# Tuning a nanobody against a TfoX N-terminal domain protein

The target is a TfoX N-terminal domain-containing protein from Actinomycetes.

Target sequence: MAYDEVLADRAWERLEADGVTAKKMFGAIIFLFQGNTLACIYEEGLMVRVGPEGMDEALAKTGARPYVFRGKEQKSWVVIDEETLDDDVLDFWLRFAMEITAGLPPK

Starting nanobody: QLQLVESGGGLVQAGGSMRLSCAASGSIVDDFMGWHRQAPGKQRELVAAIGRRSTYYDDSVKGRFTISRDNTKNTVYLQMNSLKVEDTAVYYCARLVNLGSGKVYWGQGTQVTVSS

Co-folded model of the target and the binder:
Amino acid sequence: MAYDEVLADRAWERLEADGVTAKKMFGAIIFLFQGNTLACIYEEGLMVRVGPEGMDEALAKTGARPYVFRGKEQKSWVVIDEETLDDDVLDFWLRFAMEITAGLPPK
Amino acid sequence: QLQLVESGGGLVQAGGSMRLSCAASGSIVDDFMGWHRQAPGKQRELVAAIGRRSTYYDDSVKGRFTISRDNTKNTVYLQMNSLKVEDTAVYYCARLVNLGSGKVYWGQGTQVTVSS
Repeated sequence: MAYDEVLADRAWERLEADGVTAKKMFGAIIFLFQGNTLACIYEEGLMVRVGPEGMDEALAKTGARPYVFRGKEQKSWVVIDEETLDDDVLDFWLRFAMEITAGLPPK
Repeated sequence: QLQLVESGGGLVQAGGSMRLSCAASGSIVDDFMGWHRQAPGKQRELVAAIGRRSTYYDDSVKGRFTISRDNTKNTVYLQMNSLKVEDTAVYYCARLVNLGSGKVYWGQGTQVTVSS
């Protein structure tokens, strides 16, 4: 796979009881809550939804950088370096993303 | 940027080689690009994929097929060597554009037929 399957399993173990679903794509695994993407794991690391108002707080954290798509920084998404993702850090980011995503209307 | 055009398919004898091309209408530098195939009566399956730093191959094609990209021409290639009759399928280029949405764009497909 083009992404870290061990990291994907660690994330899934933390999310599956909360009504999250996973969608495998050929370059990523995508986690959704009520049809809204909360996180992805791909070749660059863990991408999480932080929302536009959460960006400043998120980017102040070690290992976080904006998700860049086609040369443009995306206002709702950060990517977290795999090297920073011990269990406590992973728990933090997935909880952050879940709280933001749970505030969105279901799709 | 939503167009993908495959070319290079055709008829080839078993043991032969063929190269497929996929031209995209926009920049592919940040995209995951892939080749899928669909044989008659079977589901479409991922054959190979390429990202910025990674590649993937299905076990059935490892060592025989090579995916590559030329970002200056927005083109992805599939070099297929040591072709087998079971490689016969329609081959589709695919582009994973936005990780947030998970949207995949598909080309029209190109027929590859391997005769014994």

All the structures and shifts in binding described here come from computation, not from experiment.

## The CDR3 edge and the target's R70 loop

Round 1 makes G102M in CDR3, where the glycine only grazes target M25 and I30. The mutation is expected to enhance affinity, and this design becomes the current lead. The methionine lies against target M25, I30 and L32, so it probably helps by covering a hydrophobic strand surface that glycine leaves open.

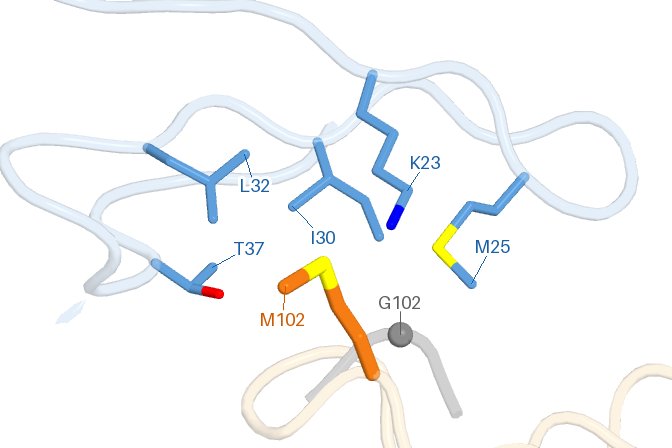
G102M beside target M25, I30 and L32, with the old side chain in gray, the new one in orange and target residues in blue. Only one of the repeated predictions is pictured each time, with dashes for its possible hydrogen bonds; the description keeps to bonds found in a majority of the models.

Round 2 combines D30S, G51Y and R95T. In the lead, D30 in CDR1 hydrogen bonds to the backbone of target G71, G51 in CDR2 brushes target E43, and R95 in CDR3 sits near the like-charged target R70. The result is a large predicted loss. The variant cannot be placed reliably, so its contacts offer no explanation, though tyrosine may be too big for the glycine's space.

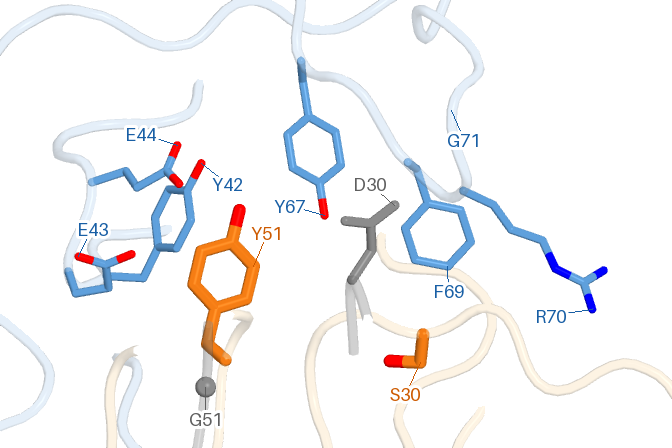
G51Y and D30S with target E43, R70 and G71.

Round 3 tries D30E, R95Y and M102E, changing the residues that bond to target G71, face target R70 and cover target M25, I30 and L32. The set is predicted to be neutral, and the lead stays. Binder E30 bonds to the backbone of target R70 and G71, and Y95 removes the repulsion. Binder E102 forms a salt bridge with target K23 but gives up target I30 and L32. Better electrostatics may be offsetting poorer hydrophobic packing.

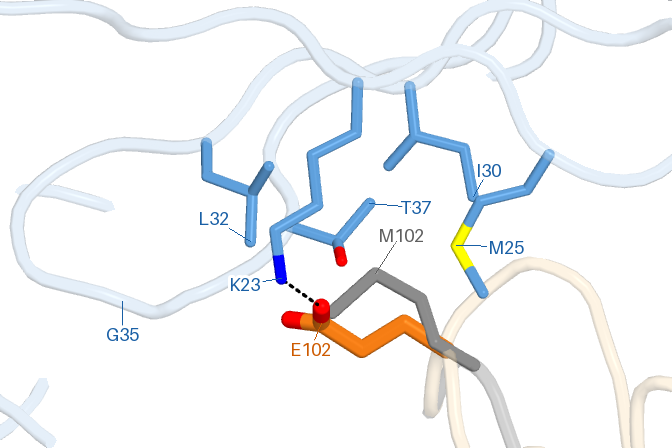
M102E with target K23, M25, I30 and L32.

Round 4 tests D30G alone, removing the side chain that bonds to target G71. The modelled interaction gets weaker. Glycine makes no lasting contact, and binder L96 and N98 lose their packing with target M25 and F69, respectively. A new backbone bond from binder S27 to target R70 does not compensate, which suggests that the aspartate helps seat the nanobody against this loop.

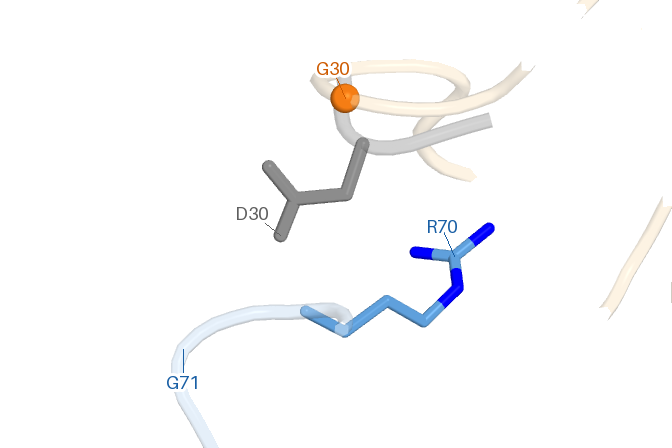
D30G next to target R70 and G71.

## CDR2 and the tip of CDR3

Round 5 brings S54G, Y56F and L99Y. Binder S54 hydrogen bonds to target E43 and touches target A2, which binder Y56 just reaches, while L99 nestles among target C40, Y42, M47 and Y67. This variant is a poorer predicted binder. Its placement is uncertain, so a lost serine bond and an oversized ring at 99 are only possible causes.

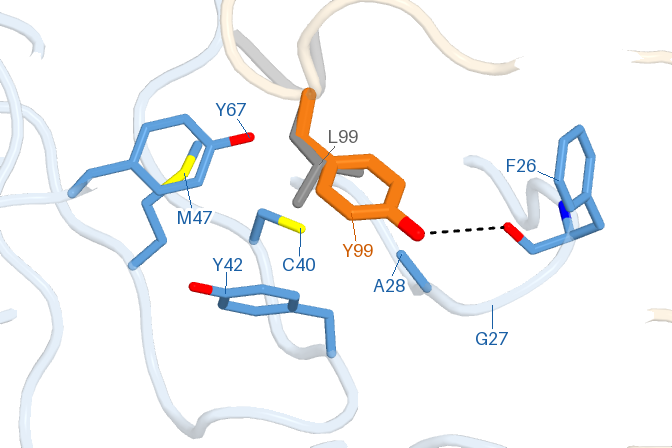
L99Y among target C40, Y42, M47 and Y67.

Round 6 makes S54Y, R95K and N98G. The serine bonds to target E43, the arginine lies near target R70, and the asparagine rests on target F69. Together they are predicted to be strongly deleterious. No dependable complex emerges, but tyrosine could crowd the serine's site and glycine could loosen CDR3.

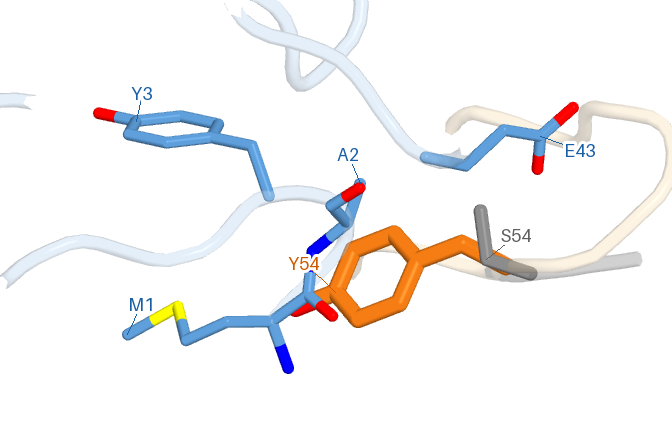
S54Y, laid onto the lead's pose, with target M1, A2, Y3 and E43.

In round 7 the mutations are D30E, G34M and R52S. Binder D30 bonds to target G71, G34 skims target F26, and R52 has a backbone hydrogen bond to target E43. The modelled interaction gets much weaker, with no trustworthy geometry to inspect. Since D30E was part of a neutral set earlier, I would look first at the other two, particularly the added bulk beside target F26.

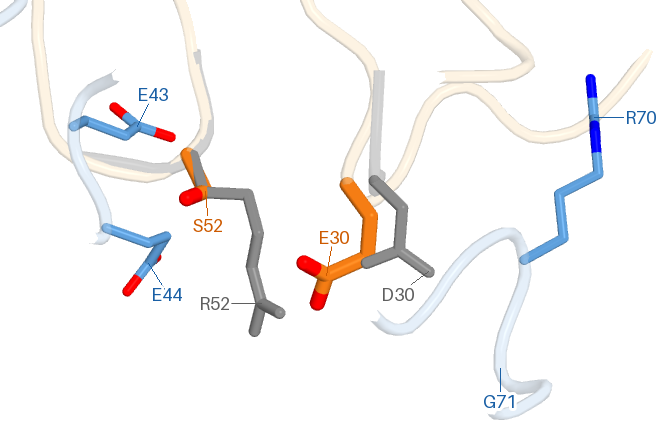
D30E and R52S, overlaid on the lead's pose, with target E43, E44, R70 and G71.

Round 8 applies G51N, R52K and L99S. The first two positions border target E43, and the leucine fills the site around target Y42 and M47. The combination is expected to reduce affinity sharply. The binding mode is unresolved. A small polar serine should suit the leucine's site poorly, but its share cannot be separated from the CDR2 changes.

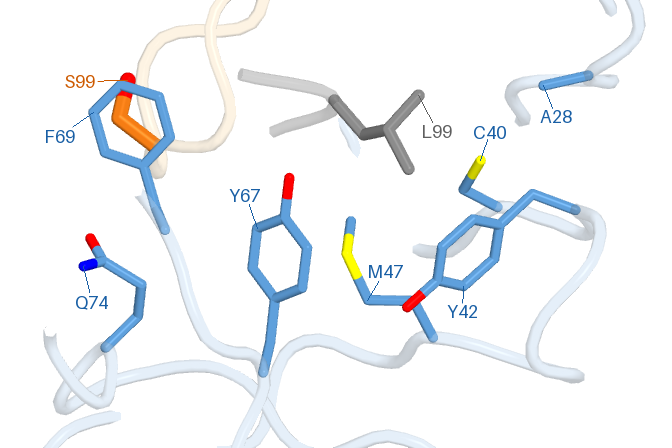
L99S, superimposed on the lead's pose, with target C40, Y42, M47 and Y67.

Round 9 introduces R53Y, G100I and V104M. Binder R53 bonds to target E43 and forms a salt bridge with target E44, G100 has a backbone bond to target T37, and V104 touches target F26. This is a predicted gain, and all three mutations enter the current lead.

Binder I100 keeps the backbone bond and adds packing with target M47, Y67 and W77. Y53 trades the salt bridge for contact along target E43 and E44, and M104 reaches target M25 as well as F26. More buried nonpolar surface is the likely benefit, although no single mutation can be credited.

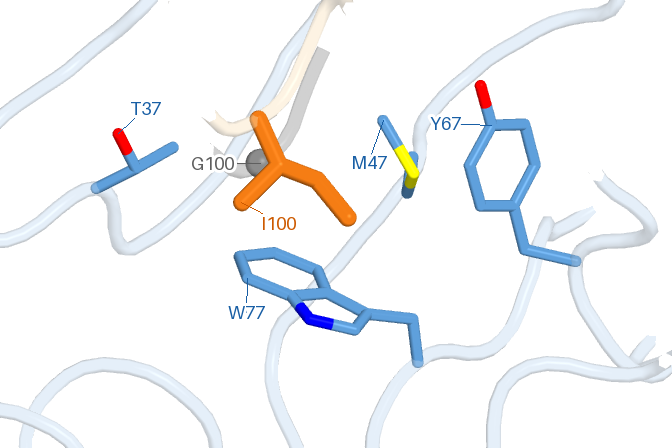
G100I with target T37, M47, Y67 and W77.

Round 10 makes D30G, R52G and Y53L. Binder D30 now bonds to the backbone of target R70, R52 and Y53 make backbone bonds to target E43, and the tyrosine lies along target E43 and E44. The variant is a far poorer predicted binder. Both glycines retain only glancing contact, and leucine keeps the backbone bond without the packing. Loosening CDR1 and CDR2 at once probably accounts for the size of the drop.

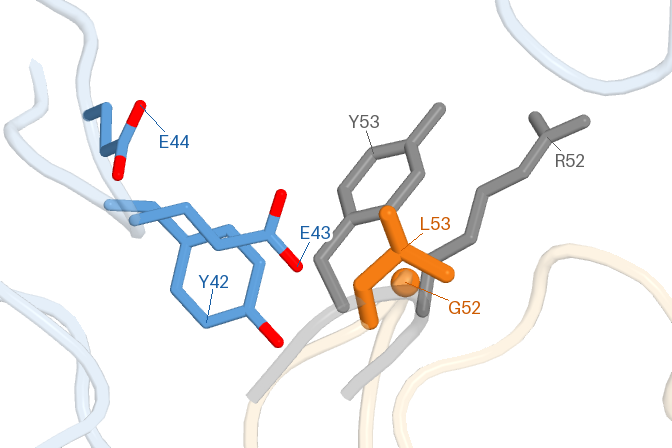
Y53L and R52G beside target Y42, E43 and E44.

Round 11 tries D30S, Y53R and M102I. The aspartate bonds to target R70, the tyrosine covers target E43 and E44, and the methionine currently touches target K23 and I30. The set is predicted to be deleterious. Binder R53 and R52 both form salt bridges with target E44, and I102 covers target M25, I30 and L32, but S30 hardly reaches target R70. That missing hydrogen bond is a plausible cause, in line with round 4.

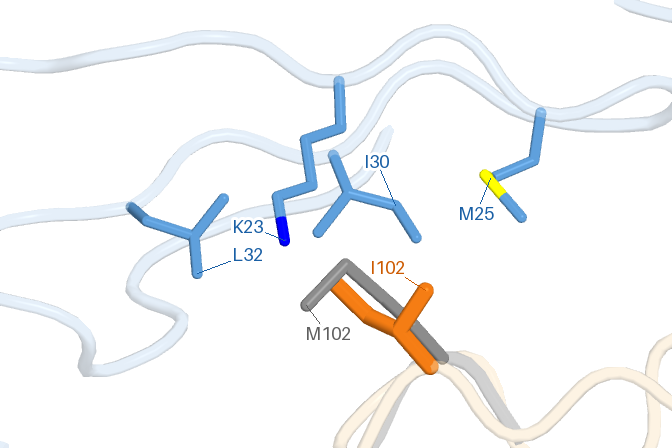
M102I against target K23, M25, I30 and L32.

Round 12 combines I100P, S101D and M104V. Binder I100 bonds to target T37 and contacts target M47, Y67 and W77, S101 has no consistent partner, and M104 touches target M25 and F26. The modelled interaction gets stronger, making this the current lead, with valine back at 104.

Proline preserves the isoleucine's contacts, D101 finds no steady partner either, and V104 touches only target F26. Elsewhere, binder V97 regains target F69. These contacts do not clearly explain the gain, though proline may stiffen CDR3 in its bound shape.

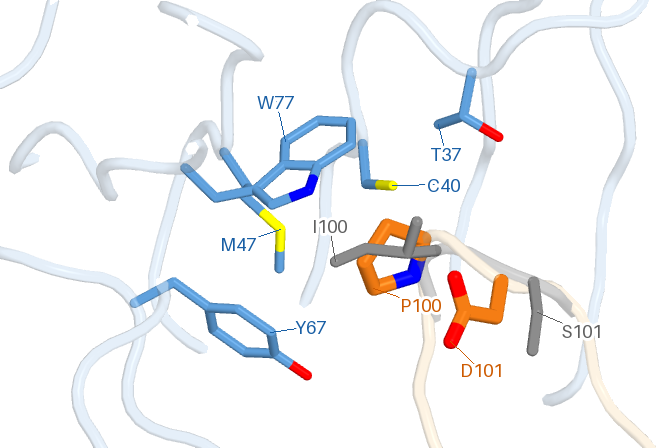
I100P and S101D with target T37, M47, Y67 and W77.

## Around target F26 and F69

Round 13 makes L96F in CDR3, where the leucine sits against target M25 and F26. A large predicted loss follows. The ring keeps both partners and adds target G27 and A28, but binder F32, S54 and Y56 lose contact with target Y42, A2 and G27, respectively. The bigger side chain seems to gain its contacts by shifting the surrounding interface.

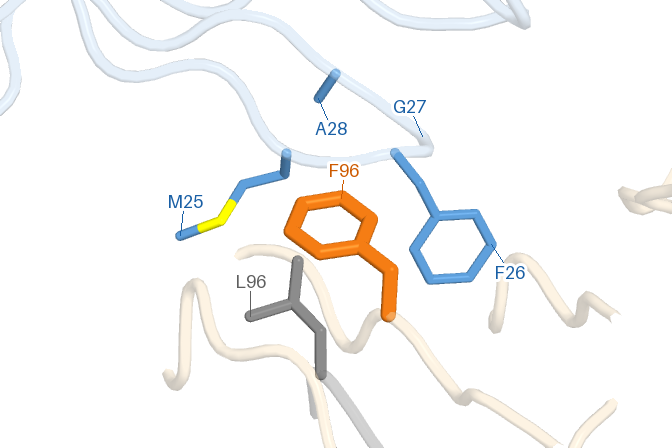
L96F with target M25, F26, G27 and A28.

Round 14 tests V97Y at a position that leans on target F69. Predicted affinity is essentially unchanged, so the lead keeps valine. Tyrosine touches the same residue, and binder D31 gains a salt bridge with target R70. There appears to be room for a ring here, but little extra for it to grip.

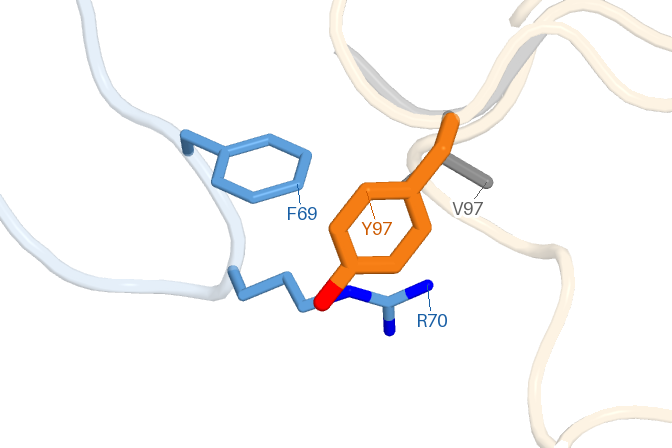
V97Y near target F69 and R70.

Round 15 brings M33Y, G34N and R95K. Binder M33 and G34 lie at the fringe of target F26, and R95 is close to target R70. The trio is expected to reduce affinity greatly. N34 now presses on target F26, while the nanobody's framework residues H36 and L46 lose it, and lysine leaves the charge repulsion in place. A side chain at 34 may stop the target's ring from settling into its pocket.

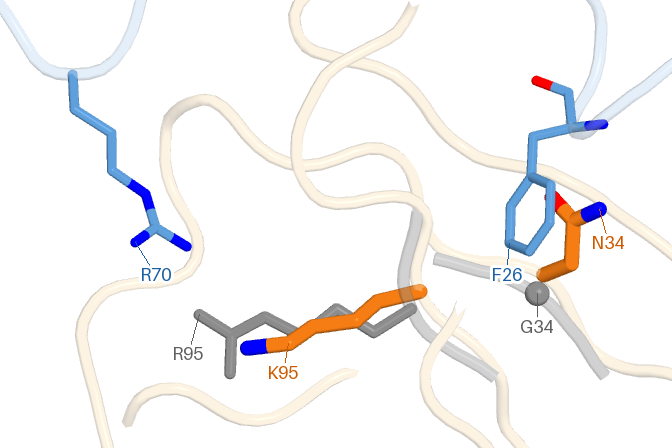
R95K and G34N with target F26 and R70.

Round 16 applies D31G, S54F and L99N. Binder D31 lightly touches target F69 and R70, S54 bonds to target E43, and L99 contacts target A28, I30, C40, Y42 and M47. The modelled interaction gets far weaker. Without a reliable structure the cause is open, but phenylalanine cannot supply serine's hydroxyl, and asparagine puts a polar amide into a greasy site.

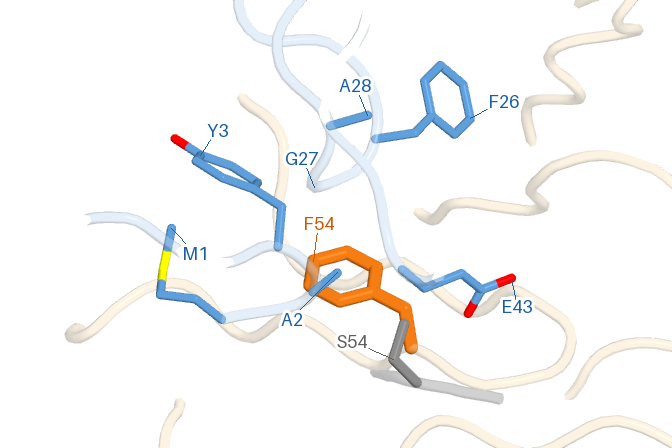
S54F, laid onto the lead's pose, with target A2, F26, G27 and E43.

Round 17 makes T55W, V97Q and P100R. The threonine just meets target M1 and A2, the valine rests on target F69, and the proline lies against target M47, Y67 and W77. These changes are predicted to be highly deleterious. The variant has no convincing placement, so I can only suspect the polar replacements at two hydrophobic contacts, or the tryptophan's bulk.

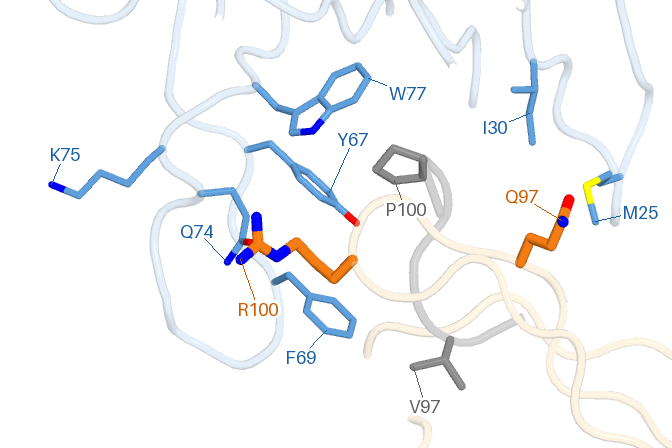
P100R and V97Q, overlaid on the lead's pose, with target Y67, F69 and W77.

Round 18 tries A94M at the base of CDR3, where alanine contacts target F26. It yields a much poorer predicted binder. Methionine still touches that ring, but binder L96 loses it, and binder N98 loses a hydrogen bond to target Y67. The longer side chain probably overfills the pocket and displaces its CDR3 neighbours.

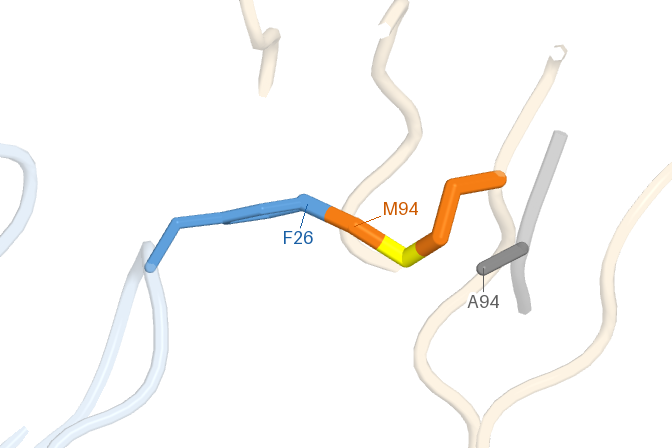
A94M beside target F26.

Round 19 combines D30S, A49V and A94Q. The aspartate bonds to the backbone of target R70, and both alanines touch target F26. The predicted loss is large. V49 and Q94 still contact the ring, but S30 drops the hydrogen bond and binder L99 loses target I30 and C40. Crowding around target F26 would fit round 18, and D30S may add to it.

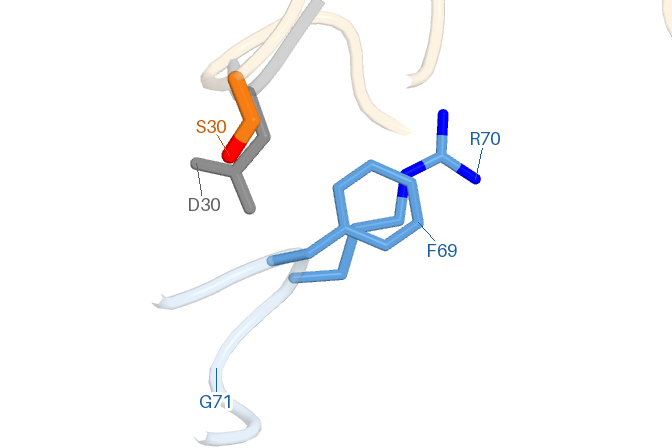
D30S with target F69, R70 and G71.

## The interface as a whole

The best design overall is the lead from round 12, which differs from the start by R53Y, G100P, S101D and G102M. It is a far better predicted binder than the starting nanobody, and its interface is modelled with confidence.

Final nanobody: QLQLVESGGGLVQAGGSMRLSCAASGSIVDDFMGWHRQAPGKQRELVAAIGRYSTYYDDSVKGRFTISRDNTKNTVYLQMNSLKVEDTAVYYCARLVNLPDMKVYWGQGTQVTVSS

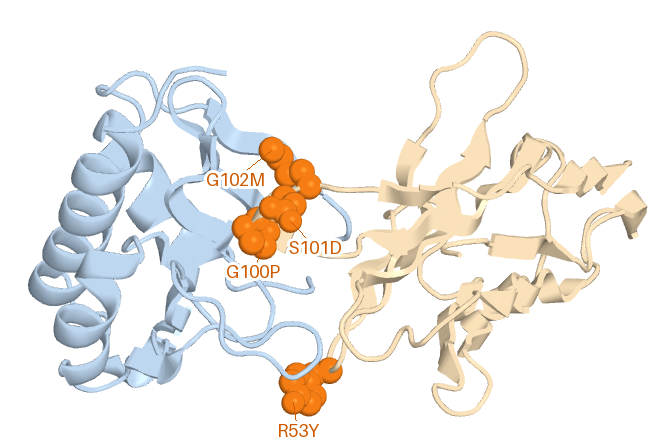
The final complex, with the target in pale blue, the binder in pale orange and side chains that differ from the start as orange spheres.

The predictions favor a close-fitting pocket for target F26, lined by binder F32, H36, L46, A49, A94, L96 and V104. Avoid adding bulk here. Either A94M or L96F alone gives a large predicted loss, and combinations that enlarge G34 or A49 fare similarly.

Added hydrophobic surface is favored further along CDR3, over the target's strands. Methionine at 102, covering target M25, I30 and L32, is the only predicted gain traced to a single mutation. Leucine at 99 and a nonpolar residue at 100, proline in the best design, fill the area around target Y42, M47, Y67 and W77. Polar replacements at 99 or 100 appear only in losing combinations, while 97 accepts either valine or tyrosine against target F69.

At the rim, the predictions favor keeping the hydrogen bonds. That means an acidic side chain at binder 30 reaching the backbone of the target's R70 loop, and CDR2 residues 52 to 54 holding target E43, with tyrosine at 53 and a small serine at 54. The CDR2 preferences are less certain because they rest on combined mutations. Extra salt bridges to target K23, E44 or R70 never accompany a predicted gain, so they look like a poor trade for packing or hydrogen bonds already in place.